Designing a nanobody against a DUF4844 domain-containing protein

A largely helical surface that mixes charged, polar and aromatic side chains poses a chemical problem: a binder that covers it displaces water, and must repay that cost with close packing and well-placed polar partners. The target here, a DUF4844 domain-containing protein from a Bacteroidota bacterium, offers such a surface to a 113-residue nanobody. All structures and binding effects below are computed predictions, not experimental results.

Target sequence: MKKLLFFFISLFALHSVAVNKENKLQNNSPENIITGKLESFIKEKKFQPDEVLMYPGINSKPLKTKLTELVNESAKDFMQVAASNPSDESYQIKIKAGLERFNTYYSELSSEDLDRIYHYFEQLIEIVGLKNPGNYLKKWRYG

Starting nanobody: EVQLVESGGGVVQPGGSLRLSCVASRIDFSKYGYAWYRQTPGNQRDWLATIYRDGDTGYADSVKGRFTVSRDNAKNTVYLQMNSLRPEDTALYYCRDQKNEYWGQGTLVTVSS

Predicted complex (target, then binder):
């Protein structure tokens, strides 16, 4: 029962019962590639100093941990959309919700922190190949 | 400089309602979004609701279905309608513009029986 539902989420790989070879062929599907990139994104340390972005990082470990959880929650949202019925609108809803999670922390965030969050969402948009991300990212950052 | 003035706070019983107002001056009001926050002593300001420049809204889970943000561009005013108030809604309530980082002075809401 639940294997059939899983089959429709990221499922053809598991339904193909022939061993690793058929799983390897389905590992190159667009959904599996996206899921792999999002999993890698979640594993990367967040809010570290970054010379290319000229970002100083966050020194407060509790704040860094919390903001990392919020970014990664948005990556998980994108995984759910990619596995179900992806559309520009479905991703745009997740972008809005994900950005709004940071609003409580606004007074603790520098302009550089807000730009870093903006860039994390640009990375998520790029990972899933979203052609129309809508205007929530821009509205959230710039009004 | 931009000025934001909150009003409409007061004392209400649990289950009651209040409408807060935020009047903005020295700003091109219609070009910006606005947000409501609240703060209890010793804690950070918690985001409650945003109304964007285009009229779209967003809400924190803690207030969805109970609070409604709206705006009247002709009056340079943002509103927060608060229904089904609970003791944990007791706080100092602030508005802010989304772009220019200005805050009001706050209006106190006390929900107690």
């Amino acid at each position: 029962m639940k294997k059939l539902l899983f089959f429709f989420i990221s499922l053809f790989a598991l339904h193909s019962v022939a061993v690793n070879k058929e799983n390897k062929l389905q590992n190159n599907s667009p959904e599996n590639i996206i899921t792999g990139k999002l999993e890698s994104f979640i594993k990367e340390k967040k809010f570290q100093p970054d010379e290319v972005l000229m970002y100083p990082g966050i020194n407060s470990k509790p704040l860094k941990t919390k903001l990392t959880e919020l970014v990664n929650e948005s990556a998980k949202d994108f995984m759910q959309v990619a596995a179900s019925n992806p559309s520009d609108e479905s991703y745009q809803i997740k972008i809005k919700a994900g950005l709004e999670r940071f609003n409580t922390y606004y007074s603790e965030l520098s302009s550089e922190d807000l730009d870093r969050i903006y860039h994390y969402f640009e990375q998520l948009i790029e990972i899933v190949g979203l052609k129309n991300p809508g205007n929530y990212l821009k509205k959230w950052r710039y009004g | 400089e931009v000025q934001l003035v909150e009003s409409g706070g007061g004392v209400v019983q649990p289950g009651g309602s209040l409408r807060l107002s935020c009047v903005a001056s020295r700003i091109d009001f219609s070009k910006y979004g606005y947000a409501w926050y609240r703060q209890t002593p010793g804690n950070q300001r918690d985001w409650l609701a945003t109304i964007y420049r285009d009229g779209d809204t967003g809400y924190a889970d803690s207030v969805k279905g109970r609070f409604t943000v709206s705006r009247d561009n002709a009056k340079n005013t943002v509103y927060l309608q608060m229904n089904s108030l609970r003791p944990e809604d007791t706080a100092l309530y602030y508005c802010r513009d989304q772009k220019n980082e200005y805050w009001g002075q706050g209006t106190l809401v006390t929900v107690s029986s």

Residues are numbered sequentially along each chain, without an antibody numbering scheme. At the start, the binder's framework residues Y37, Q44 and W47 lie against target E100, N103, T104 and Y105. Its CDR2 loop reaches target K96, E100, Y136 and K139, while CDR3 meets target Y106. Each round makes one substitution in the baseline, the best design so far.

Round 1. R53H, in CDR2, ranks better than the starting design. The arginine only grazes target G143, whereas histidine packs against both G143 and K139. A compact, mostly neutral ring plausibly suits the neighbourhood of a lysine better than another positive charge does. Although binder Q44 loses its packing on target T104, H53 is carried into the baseline.

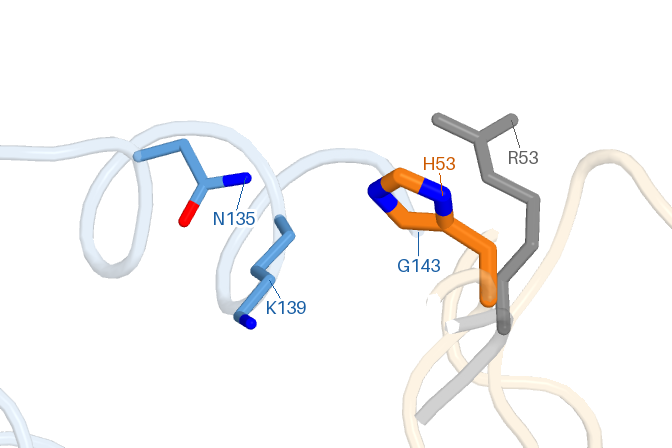
R53H near target N135, K139 and G143, with the old side chain in gray, the new one in orange and target residues in blue. Only one of the repeated predictions is pictured each time, with dashes for its possible hydrogen bonds; the description keeps to bonds found in a majority of the models.

Round 2. Y52F, also in CDR2, is predicted to impair binding severely. Tyrosine hydrogen-bonds to target E100 and packs on K139. Phenylalanine packs on target K139 and Y136 but has no hydroxyl to offer E100, which is the likely cause. Gains elsewhere, binder Q44 against target T104 and a hydrogen bond from binder H53 to the target G143 backbone, do not compensate. Y52 stays.

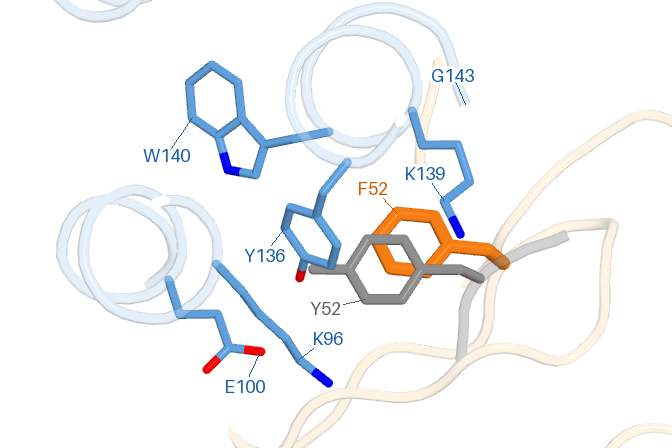
Y52F with target E100, Y136, K139 and nearby residues.

Round 3. With G58N in CDR2, the design ranks far worse. Glycine makes only glancing contact with target K96 and E100. Asparagine hydrogen-bonds to E100, but the binder shifts: its Y37 and R45 find target S107, and Y37 also packs on Y106. Meanwhile binder Y37 loses its hydrogen bond to the target N103 backbone, and binder W47 loses both its packing on target E100 and its backbone hydrogen bond to T104. The original pose seems to lack room for this side chain, and G58 is retained.

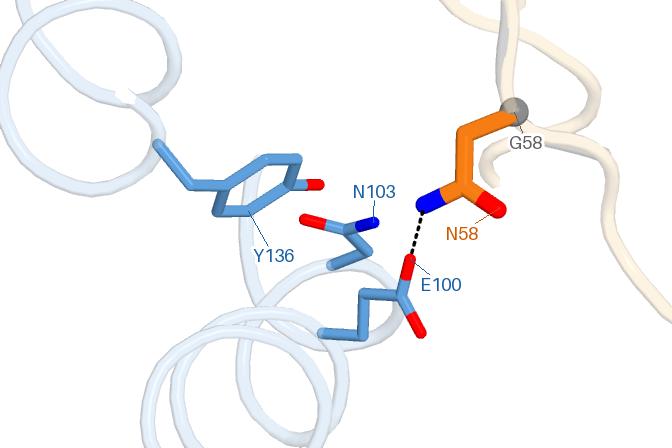
G58N with target E100, N103 and Y136, the old binder laid onto the new pose.

Round 4. D54Y, in CDR2, ranks far below the baseline. Aspartate packs on target K139 and forms a salt bridge with it. The tyrosine variant has no reliable pose, so its contacts are unknown, but a bulky neutral ring cannot reproduce that charge pair. D54 stays.

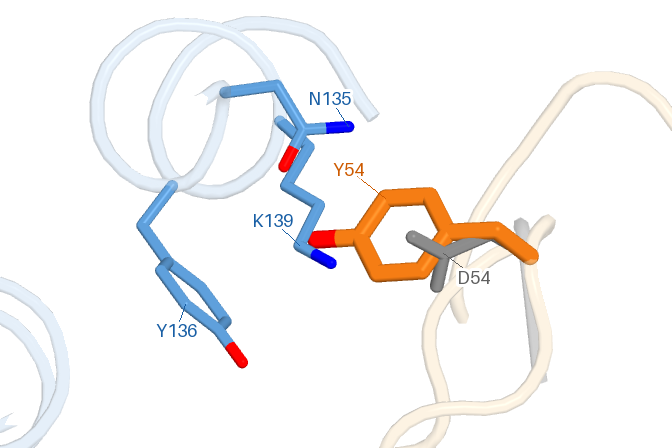
D54Y, laid onto the baseline pose, with target N135, Y136 and K139.

Round 5. Y52M is predicted to impair binding greatly and is discarded. No dependable pose emerges. Methionine is flexible and hydrophobic, with neither the flat ring that rests on target K139 nor a donor for E100.

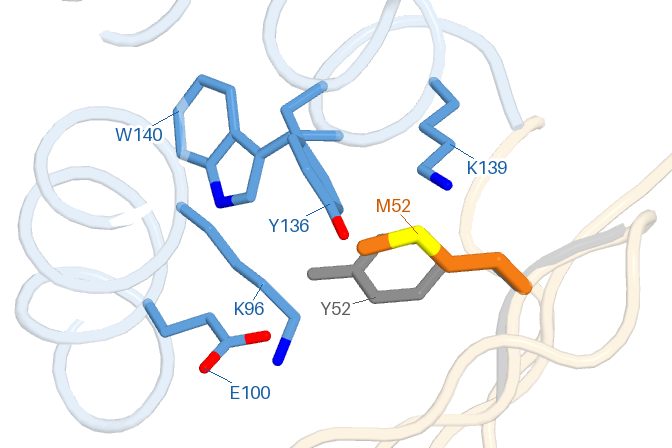
Y52M, laid onto the baseline pose, with target E100, K139 and their neighbours.

Round 6. D54L also ranks far worse, and the binder can no longer be placed with confidence. Leucine is branched like aspartate but offers only hydrocarbon to target K139, suggesting that similar shape cannot replace the salt bridge. The baseline is unchanged.

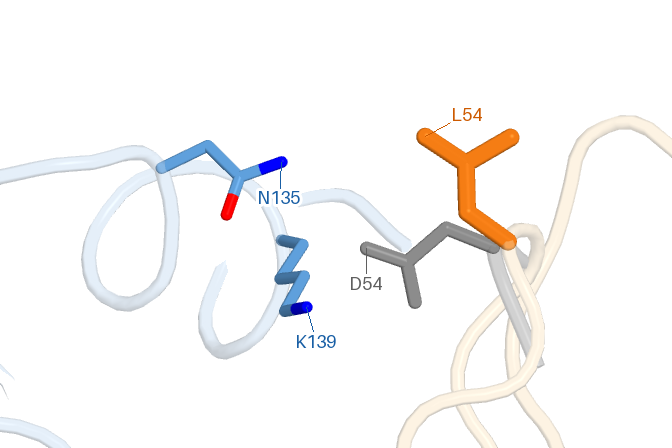
D54L, laid onto the baseline pose, beside target N135 and K139.

Round 7. For Y52K, the prediction is a large loss of binding, with no settled pose. Lysine could in principle pair with target E100, but it gives up the ring and brings positive charge close to target K139. Tyrosine is kept.

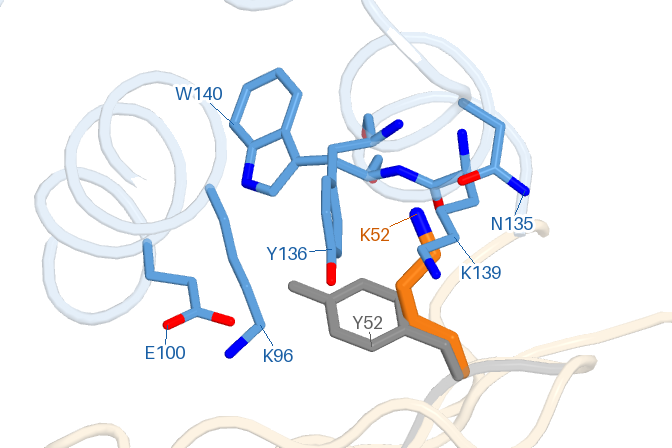
Y52K, laid onto the baseline pose, among target residues including E100, Y136 and K139.

Round 8. D54N ranks far worse and is rejected, its pose uncertain. Asparagine preserves nearly all of aspartate's size and shape, and can still form hydrogen bonds. This comparison therefore points to the negative charge as what matters opposite target K139.

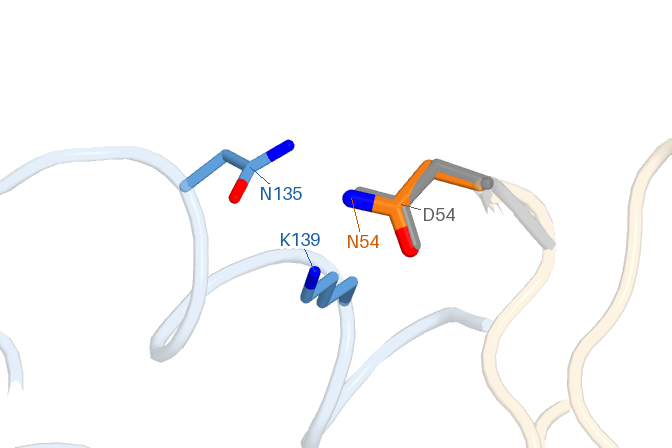
D54N, laid onto the baseline pose, beside target N135 and K139.

Round 9. Y52Q is predicted to impair binding sharply, leaving no trustworthy pose, and is dropped. Glutamine can donate a hydrogen bond, but it probably lacks the reach and rigidity that let tyrosine engage target E100 while lying against K139.

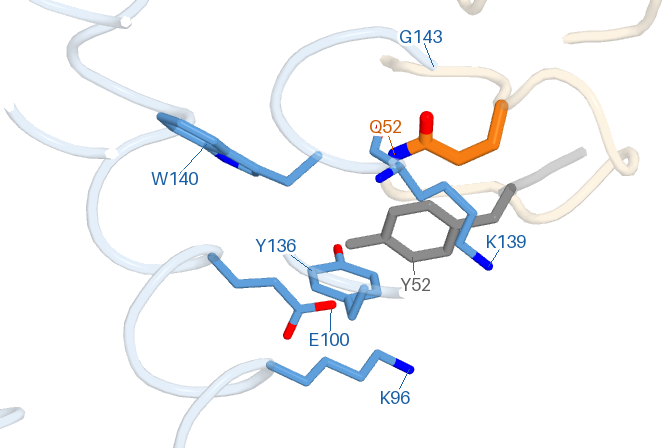
Y52Q with target E100, Y136, K139 and surrounding residues.

Round 10. D54S falls far below the baseline in rank, again without a reliable placement. Serine is small, so crowding is an unlikely explanation. Like the other replacements here, it cannot form a salt bridge with target K139, and aspartate remains.

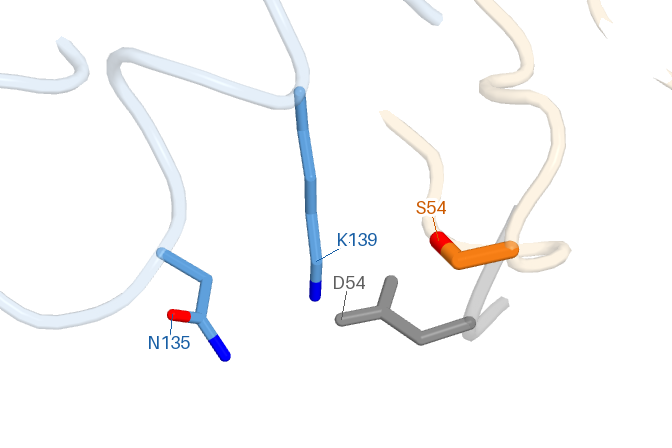
D54S beside target N135 and K139.

Round 11. Q98F, in CDR3, ranks about level with the baseline. Glutamine lightly brushes target K139, W140, R141 and G143. Phenylalanine packs on target W140, Y142 and G143, and binder H53 gains hydrogen bonding to the G143 backbone. The contacts do not explain why these additions bring no advantage. Q98 is retained.

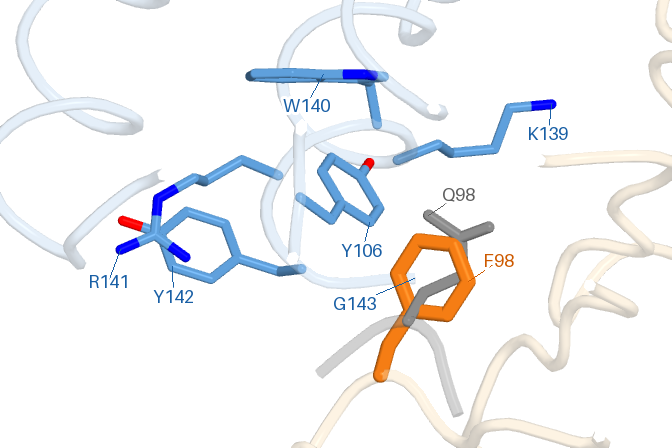
Q98F with target W140, Y142, G143 and nearby residues.

Round 12. D56L, in CDR2, is predicted to impair binding heavily and yields no credible pose. This aspartate packs on and hydrogen-bonds to target Y136, and forms a second salt bridge with K139. Leucine might preserve the packing but can supply neither polar interaction, which likely accounts for the loss. D56 stays.

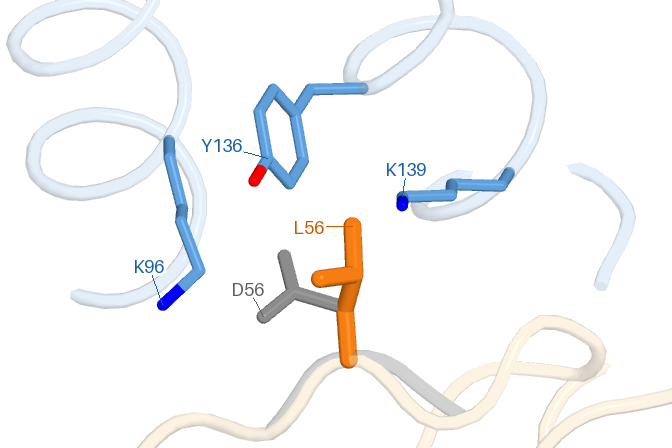
D56L, laid onto the baseline pose, with target K96, Y136 and K139.

Round 13. Y52D ranks far worse, with the binder's position unresolved. Although acids at binder positions 54 and 56 suit target K139, one here removes the ring and replaces the hydrogen-bond donor for target E100 with a like charge. The substitution is not kept.

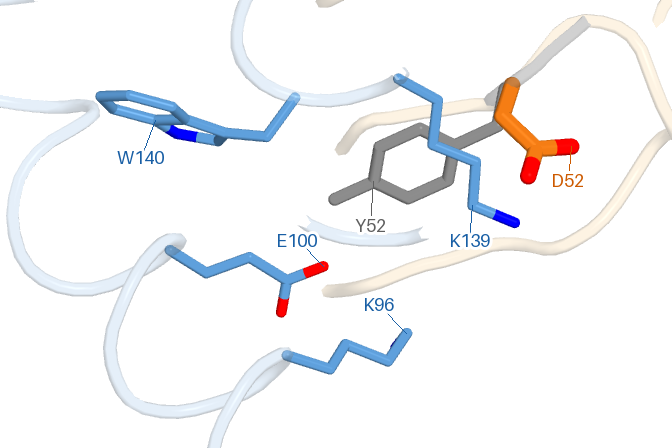
Y52D, laid onto the baseline pose, with target K96, E100, K139 and W140.

Round 14. T50M, in CDR2, brings a steep drop in rank and no well-defined pose. Threonine makes only slight contact with target N103, so lost contacts explain little. The longer methionine may crowd the interface or disturb the loop. T50 stays.

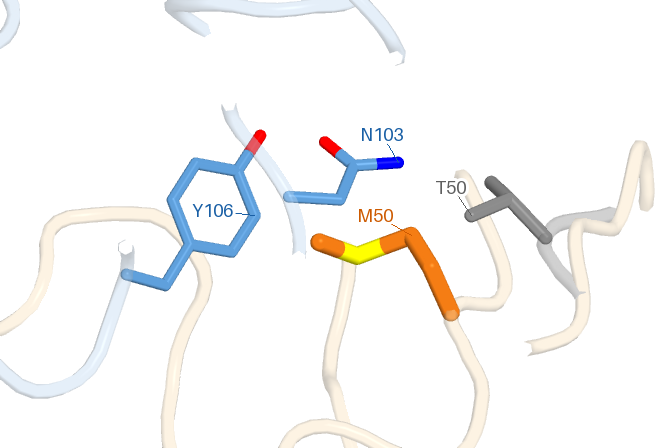
T50M near target N103 and Y106.

Round 15. R96P, in CDR3, is predicted to improve binding. Arginine packs on target Y106, whereas proline has no persistent contact with the target. Elsewhere, binder Q98 gains a hydrogen bond to the target K139 backbone. Proline restricts backbone motion and may hold the loop in a useful shape, though removal of the positive charge could also contribute. P96 joins the baseline.

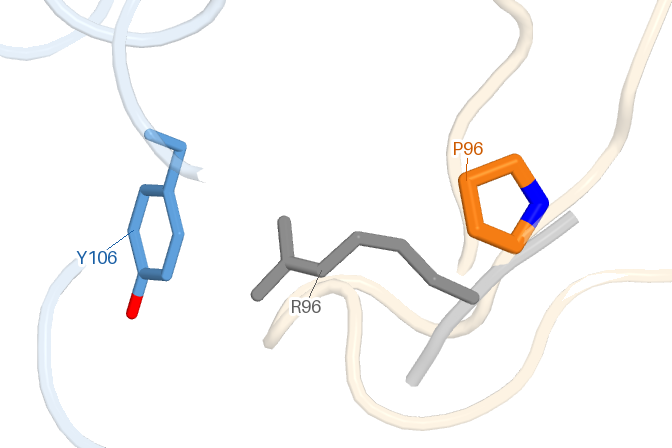
R96P near target Y106.

The best design carries R53H and R96P. It ranks far better than the starting nanobody, and its interface is predicted with confidence.

Final nanobody: EVQLVESGGGVVQPGGSLRLSCVASRIDFSKYGYAWYRQTPGNQRDWLATIYHDGDTGYADSVKGRFTVSRDNAKNTVYLQMNSLRPEDTALYYCPDQKNEYWGQGTLVTVSS

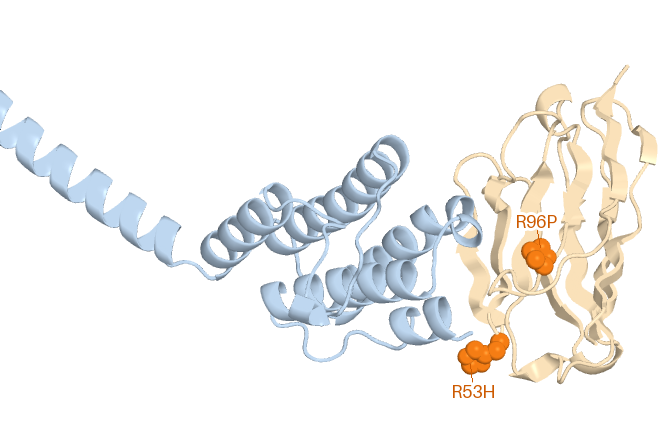
The whole final complex, with the target in pale blue, the binder in pale orange and side chains that differ from the start as orange spheres.

The predictions favor a binder whose CDR2 is organized around target K139. They call for aspartates at binder positions 54 and 56 to pair with that lysine, with D56 also bonding to target Y136. Position 52 needs tyrosine, apparently for both its ring against K139 and its hydroxyl toward target E100, and histidine is preferred to arginine at 53.

Binder Y37, Q44, W47 and T57, never varied here, support the modelled interface at target K96, E100, N103, T104 and E108. In CDR3, proline is favored over arginine at 96, while binder Q98 bonds to the backbone of target K139 and W140, and binder N100 meets target Y106 and S107. The predictions argue against neutralizing either aspartate, replacing Y52, or enlarging T50 or G58, and they show no benefit from an aromatic ring at 98.